# Mutating a minibinder against a rhodanese-like protein

The target is a rhodanese-like domain-containing protein from Bacteroidota.

Target sequence: MGAPVFDPTKKKMKHLTYEELEAWRRAGVAFQLIDVREISEHEDFNIGGENIPMSELFSAMSRLASDKPVVFYCKRGIRSQIAIQKLKRHFPEADFYNLREGILNLAKK

Starting binder: ENYPFEGLSFEHDGKTFHFTGTKGIAIRKTKDKNGTEKTITIDITKISDYEFNLEYKYYEKFENGEELSDDINTIDGAKSKEELKEIVEEVLDQ

Modelled complex:
Amino acid sequence: MGAPVFDPTKKKMKHLTYEELEAWRRAGVAFQLIDVREISEHEDFNIGGENIPMSELFSAMSRLASDKPVVFYCKRGIRSQIAIQKLKRHFPEADFYNLREGILNLAKK
Amino acid sequence: ENYPFEGLSFEHDGKTFHFTGTKGIAIRKTKDKNGTEKTITIDITKISDYEFNLEYKYYEKFENGEELSDDINTIDGAKSKEELKEIVEEVLDQ
Repeated sequence: MGAPVFDPTKKKMKHLTYEELEAWRRAGVAFQLIDVREISEHEDFNIGGENIPMSELFSAMSRLASDKPVVFYCKRGIRSQIAIQKLKRHFPEADFYNLREGILNLAKK
Repeated sequence: ENYPFEGLSFEHDGKTFHFTGTKGIAIRKTKDKNGTEKTITIDITKISDYEFNLEYKYYEKFENGEELSDDINTIDGAKSKEELKEIVEEVLDQ
């Protein structure tokens, strides 16, 4: 098996834990937060940010920040990973992060 | 209801599911107005009763025969069969 070949289009997806996201908030880090779940899910429970459902992401691409990190989240961190992969084709230089494991465990105890 | 999709192979609403042993595949194919065929494929590996590894691929085939594939995406594993079912359905409906 040969040595890995660097391919900038194959870069590993960047992730944040919820603890890291909260540390960014406490430190005043500028970032955009996007909930890619459906509107009804957002209205029921969310951790802030703008709600742009998966089906609307491509029509709302101009609303995504290009000058700061953009953090995407959903229920389990799966839809948001898919969103990032789809968007990367159009924004190869974007600073996109996925919220690892989403917000499922944050809603209630 | 059973462990989702285990031992089954069926097609419904553009979705195909096939599982044998510890391996599974879930596929959904759709076609847009321009004739572009979009395929979502999830490769599933059962690690244990409480852990499943998933790999997601997105693929487009244009009407002129050209193809485009996205990066291979590793989805953090599901921790139960209920979670596996939810994730697979969530991904295929994208």

All structures and binding changes here are computed predictions, and none has been checked by experiment.

## 1. D70N

Binder D70, on strand 6, rests against target R89. What happens when D70N removes its charge?

Prediction: The mutant ranks about level with the start, which remains the working design. Its placement on the target is too uncertain to interpret.

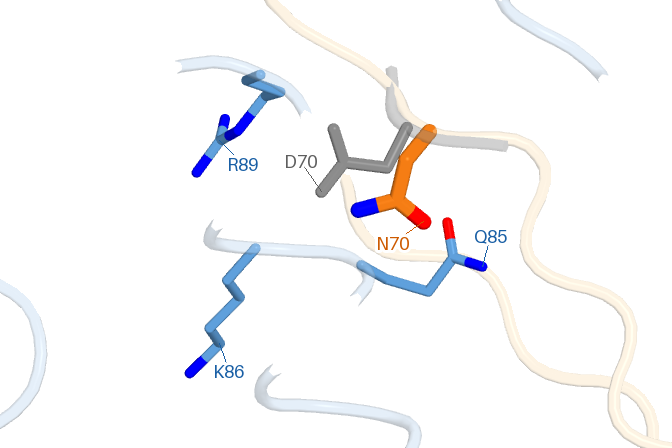
D70N overlaid on the earlier pose near target Q85, K86 and R89, with the old side chain gray, the new one orange and target residues blue. In every panel, a dashed line is a polar contact in that particular model; a bond that most other predictions lack is treated as absent in the text.

## 2. H12Y

Binder H12, on strand 1, has no lasting contact with the target. Does H12Y matter?

Prediction: Predicted affinity hardly moves, and H12 stays. No reliable pose shows where the tyrosine would sit.

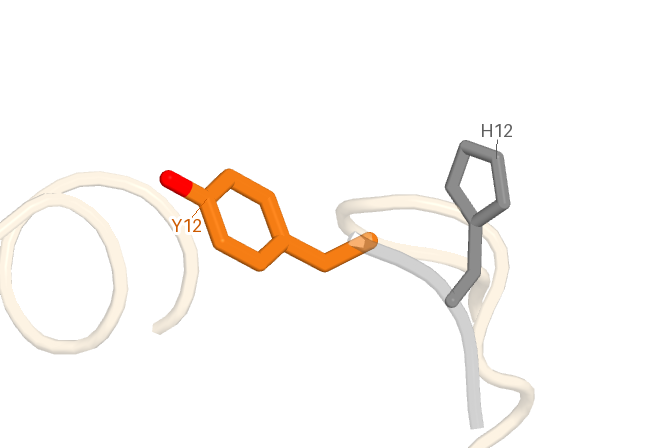
H12Y overlaid on the earlier pose, with no target residue close enough to draw.

## 3. D70F

What if D70F replaces the aspartate beside target R89 with an aromatic ring?

Prediction: Predicted affinity rises sharply, and this becomes the working design. The pose shifts, setting F70 against target I82 and Q85. Binder Y58 gains a hydrogen bond to target K86, and binder L68 and I72 meet target K86 and I78 respectively, while binder D71 loses its salt bridge to target K10. The ring probably covers nonpolar helix surface that suits a carboxylate poorly.

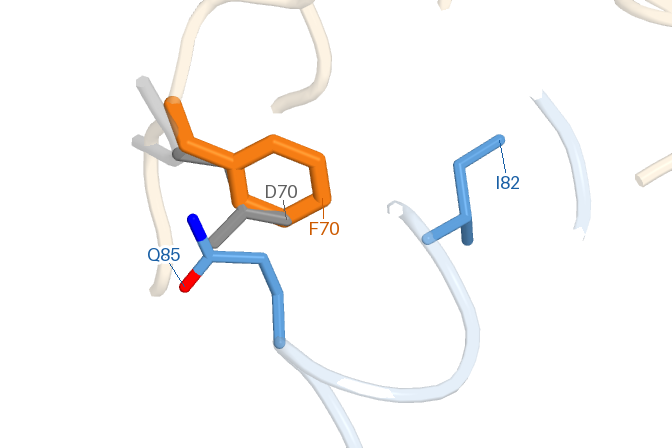
D70F near target I82 and Q85, with the old binder overlaid on the new pose.

## 4. Y56W+T74R

Binder Y56 on strand 5 and T74 on strand 6 both touch target I78. How do the larger side chains of Y56W+T74R fare?

Prediction: The mutant ranks lower and is set aside. W56 only grazes target I78, R74 finds no steady partner, and binder I72 and I75 lose target I78 and E101 respectively. Added bulk may disturb the packing, though neither mutation is tested alone.

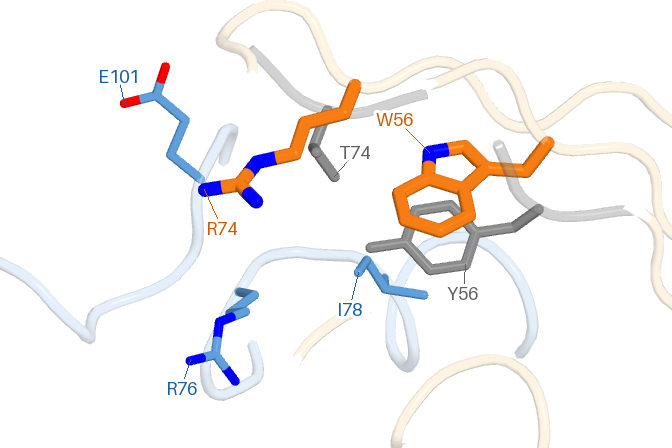
Y56W+T74R with target R76, I78 and E101.

## 5. E60L

Binder E60, on strand 5, just brushes target K86. What does the nonpolar swap E60L do?

Prediction: It is expected to hurt badly, so E60 stays. The mutant has no dependable pose, and the faint original contact does not explain so large a loss.

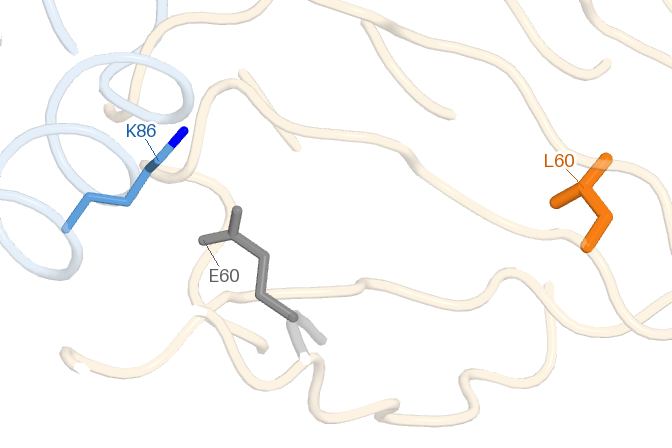
E60L overlaid on the earlier pose beside target K86.

## 6. E83D

Binder E83, on helix 1, forms a salt bridge with target R76. Does E83D, one carbon shorter, make a difference?

Prediction: Predicted affinity falls, and E83 is kept. D83 still makes the bridge, but perhaps with poorer geometry because of its shorter reach.

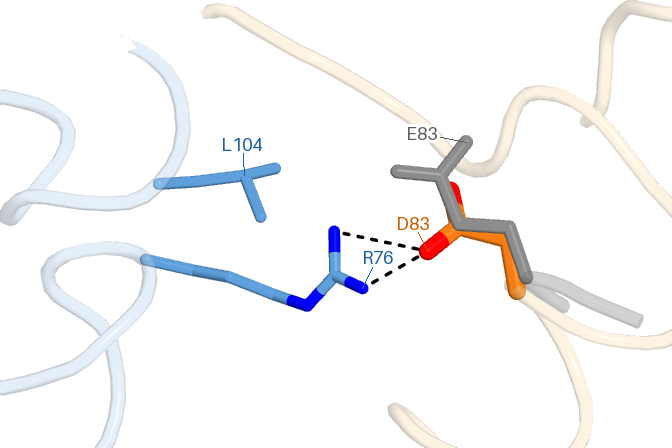
E83D with target R76 and L104.

## 7. Y56I+D71T

Binder Y56 lies against target I78, while D71 on strand 6 now has no steady partner. Where does Y56I+D71T rank?

Prediction: It ranks higher, and both mutations join the working design. I56 only skims target I78, and T71 makes no stable contact. Binder F70 gains target K86, though binder I72 and V91 lose target I78 and binder I75 loses target E101. Both new residues are beta-branched and may favor their strands, but their contributions cannot be separated.

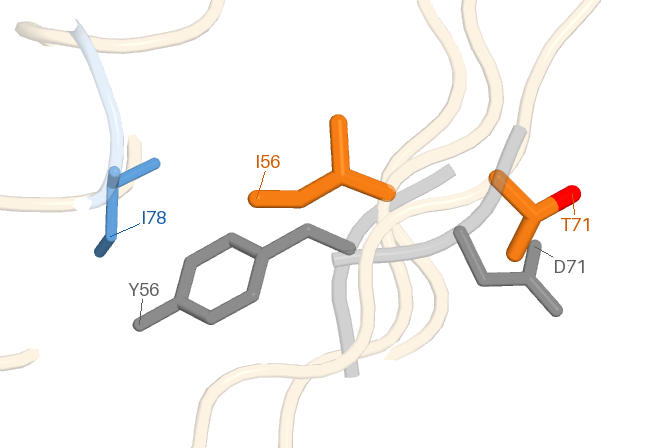
Y56I+D71T with target I78.

## 8. I87W

Binder I87, on helix 1, sits against target R76 and I78. What comes of enlarging it with I87W?

Prediction: The mutation is expected to hurt and is dropped. W87 touches the same residues, so the contacts offer no clear cause. The indole may simply fit less comfortably.

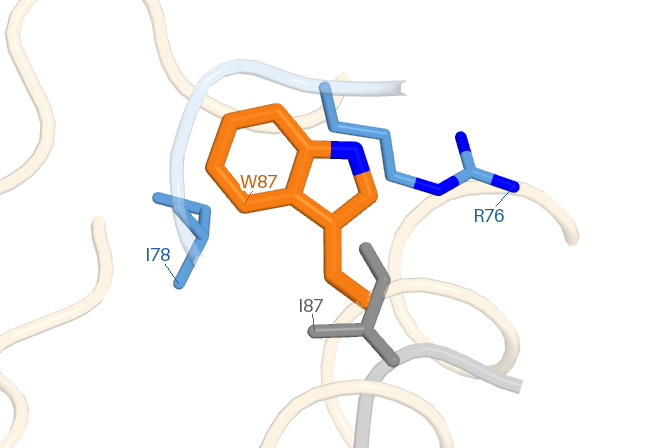
I87W with target R76 and I78.

## 9. F62Y+L68D

Binder F62 on strand 5 touches target R89, and binder L68 on strand 6 touches target K86 and R89. How does the more polar F62Y+L68D compare?

Prediction: The pair ranks lower and is not kept. Y62 holds its contact with target R89 and adds a hydrogen bond, while D68 forms a salt bridge to that arginine. These exposed polar bonds may not repay the lost leucine packing, although either mutation could be responsible.

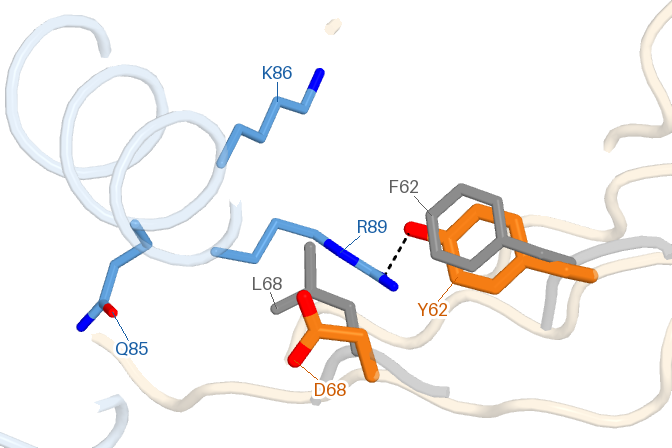
F62Y+L68D with target Q85, K86 and R89.

## 10. F62W

Binder F62 leans on target R89. Does the broader ring of F62W change anything?

Prediction: The ranking is essentially unchanged, and F62 stays. W62 also lies against the arginine, suggesting that either aromatic face serves.

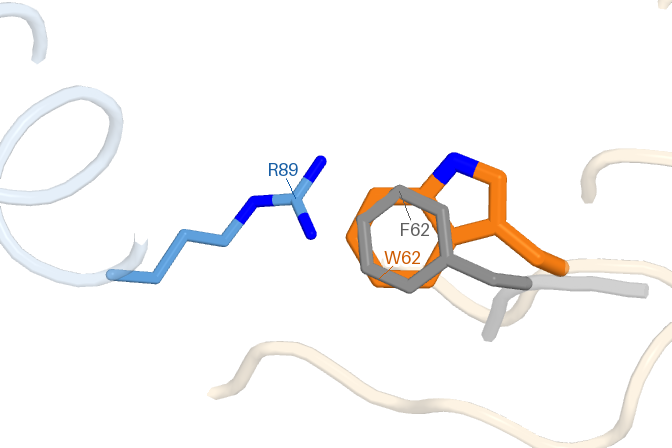
F62W with target R89.

## 11. Q94Y

The binder's terminal residue, Q94, contacts target R79 and I82. What follows from Q94Y?

Prediction: Predicted affinity falls, so glutamine remains. Y94 keeps target I82 but trades target R79 for M54. A slim, flexible amide may suit the space beside the arginine better.

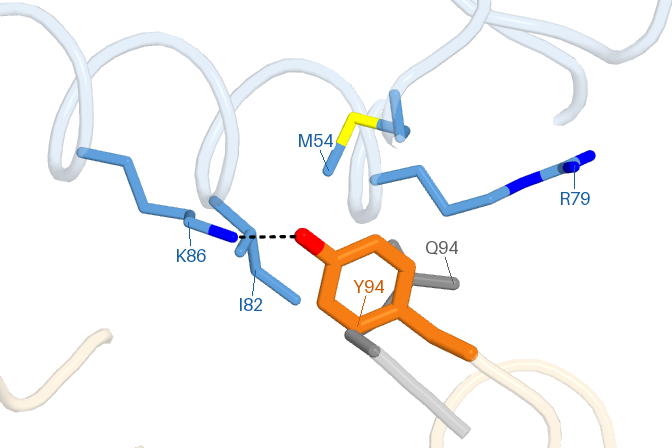
Q94Y with target M54, R79, I82 and K86.

## 12. I72N

Binder I72, on strand 6, nestles against target Q81 and I82. How does the polar mutation I72N fare?

Prediction: It ranks far lower and is discarded. N72 hydrogen-bonds to target Q81 and Q85 but gives up the packing. Amides already bond well to water, so the new bonds probably return little.

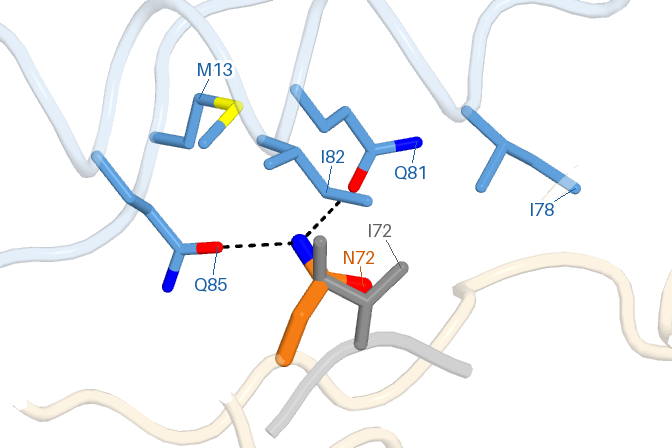
I72N with target M13, I78, Q81, I82 and Q85.

## 13. F70S

Binder F70 spans target I82, Q85 and K86. What if F70S puts a small polar residue there?

Prediction: Predicted affinity falls steeply, and F70 stays. S70 reaches only target Q85, and binder L68 loses target K86. Serine likely leaves the nonpolar patch uncovered.

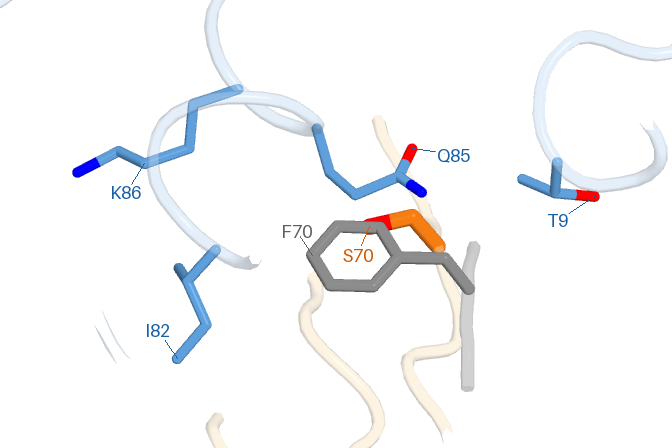
F70S with target T9, I82, Q85 and K86.

## 14. I72Y

Binder I72 touches target Q81 and I82. What does I72Y do with both a ring and a hydroxyl?

Prediction: It is expected to hurt greatly and is left behind. Y72 keeps both contacts, touches target I78 and hydrogen-bonds to its backbone. Around target K86, binder Q94 gains a backbone hydrogen bond, but binder F70 loses contact and binder K38 brings a like charge close. Fitting the ring may strain the neighboring interface.

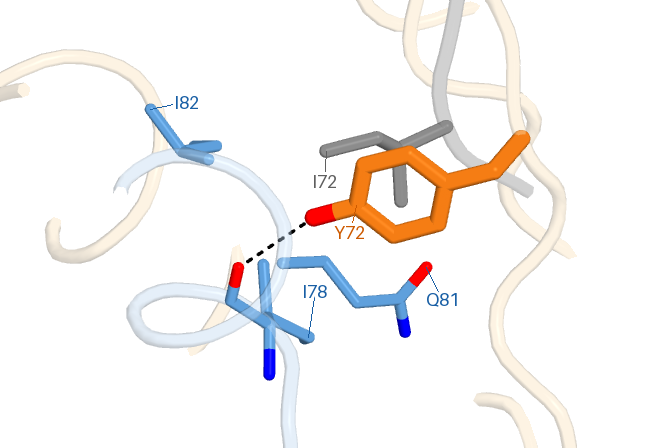
I72Y with target I78, Q81 and I82.

## 15. F70D+I72F

Binder F70 covers target I82, Q85 and K86, and binder I72 meets target Q81 and I82. What if F70D+I72F moves the ring along the strand?

Prediction: The mutant ranks far lower, and neither mutation is kept. F72 contacts target Q81, I82 and Q85, but D70 scarcely reaches that last glutamine. Binder Y58 and L68 lose interactions with target K86, and binder E66 loses its salt bridge to target R89. A ring at 72 apparently cannot stand in for one at 70, though both changes may contribute.

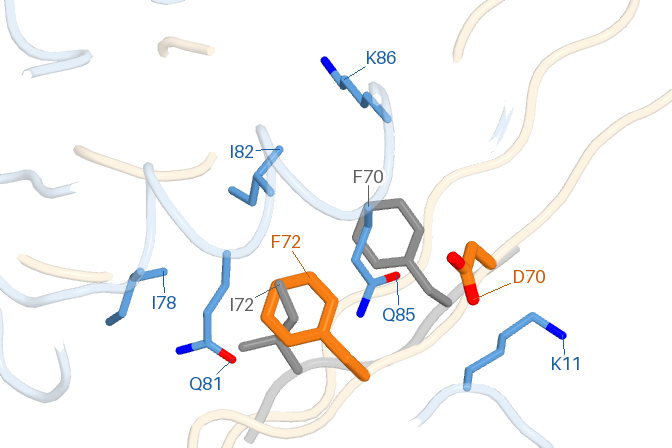
F70D+I72F with target I78, Q81, I82, Q85 and K86.

## 16. F70V+E83D

Binder F70 lies across target I82, Q85 and K86, while binder E83 rests against target R76 in a salt bridge. What happens when F70V+E83D shortens both?

Prediction: Predicted affinity falls a long way, and the pair is dropped. V70 retains only target Q85, and D83 keeps the bridge without the packing. E83D alone ranks lower in an earlier background, and losing the ring probably adds to that cost.

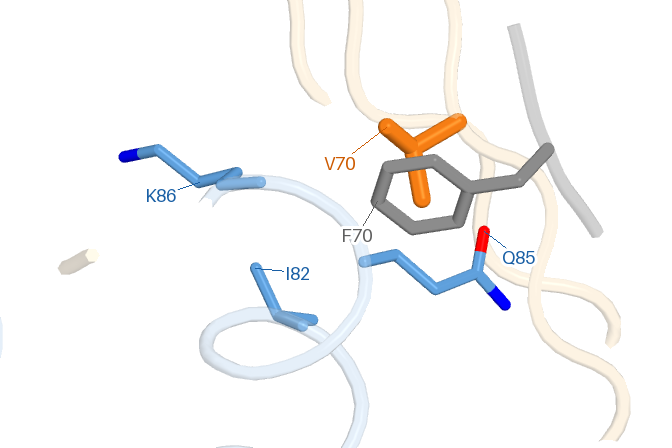
F70V with target I82, Q85 and K86.

## 17. D76Q

Binder D76, on strand 6, sits near the similarly charged target E101. What is the effect of D76Q?

Prediction: It is expected to help and enters the working design. Q76 hydrogen-bonds to the backbone of target R76 and touches target I78, which binder V91 also regains. Binder F70 and I75 lose target K86 and R100 respectively, and binder K38 nears the like charge of target K86. Relief of the acid-acid repulsion, together with the new contacts, plausibly outweighs these costs.

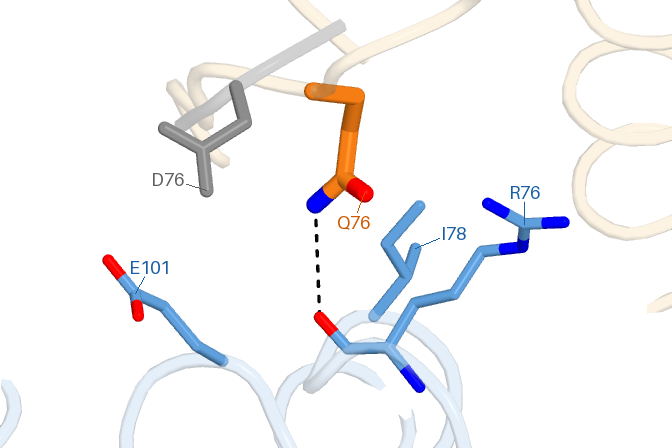
D76Q with target R76, I78 and E101.

## 18. F70L

Binder F70 now contacts target P8, I82 and Q85. How does F70L, hydrophobic but ringless, compare?

Prediction: The mutant ranks far lower, so F70 remains. L70 touches target Q85 and K86 but misses P8 and I82. Binder L68 gains target R89, while binder T74 loses target I78. The ring's shape and reach seem to matter beyond hydrophobicity alone.

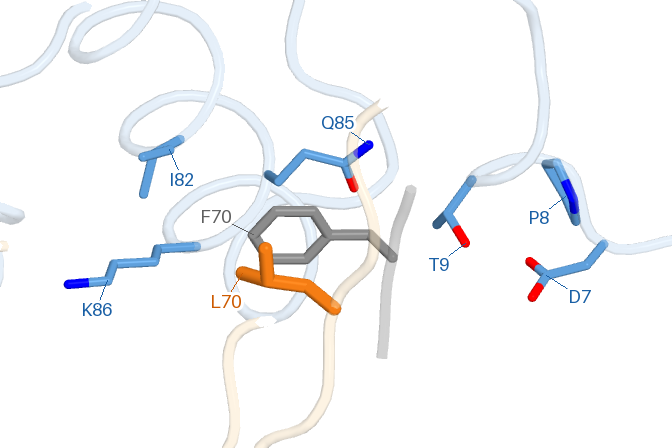
F70L with target P8, I82, Q85 and K86.

## 19. E67K

Binder E67, on strand 6, has no consistent target contact. Does reversing its charge with E67K matter?

Prediction: Predicted affinity holds about steady, and E67 stays. K67 also lacks a partner, which probably explains the indifference.

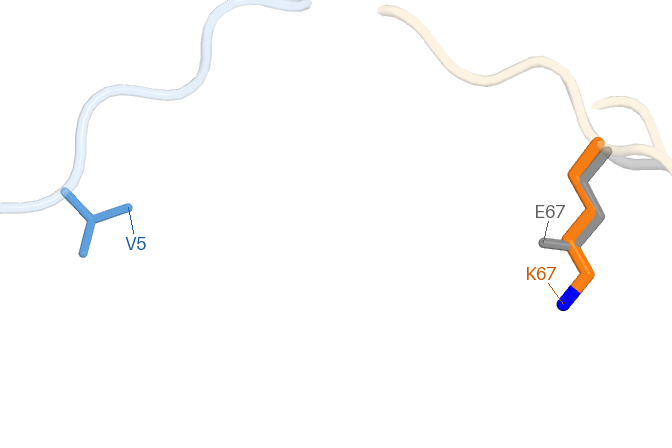
E67K with target V5.

## What the predictions favor

The best design overall is mutant 17, carrying Y56I+D70F+D71T+D76Q. It ranks far above the start, and its interface is modelled with confidence.

Final binder: ENYPFEGLSFEHDGKTFHFTGTKGIAIRKTKDKNGTEKTITIDITKISDYEFNLEIKYYEKFENGEELSFTINTIQGAKSKEELKEIVEEVLDQ

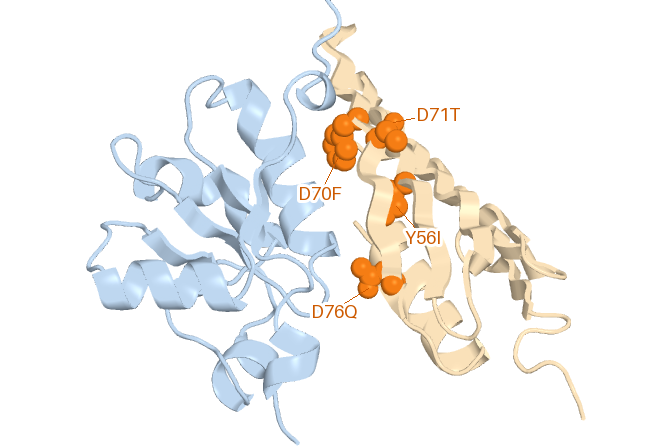
The final complex, with the target pale blue, the binder pale orange and side chains that differ from the start as orange spheres.

The predictions favor a binder that closely covers the target helix bearing I78, Q81, I82 and Q85, using phenylalanine at binder position 70 and isoleucine at 72. At binder 76, near target E101, neutral glutamine is preferred to aspartate. Binder I56 and T71 are favored as a pair.

Around this core, binder Y58 and L68 lie against target K86, an aromatic at 62 meets target R89, and binder T74 and V91 cover target I78. Binder glutamates pair with target arginines: E66 with R89, E83 and E86 with R76, and E90 with R79.

The predictions argue against a smaller residue at binder 70, an amide or bulky ring at 72, leucine at 60, a shorter acid at 83, and large aromatics at 87 or 94. Extra hydrogen bonds or salt bridges are not expected to help here when they cost well-fitted packing.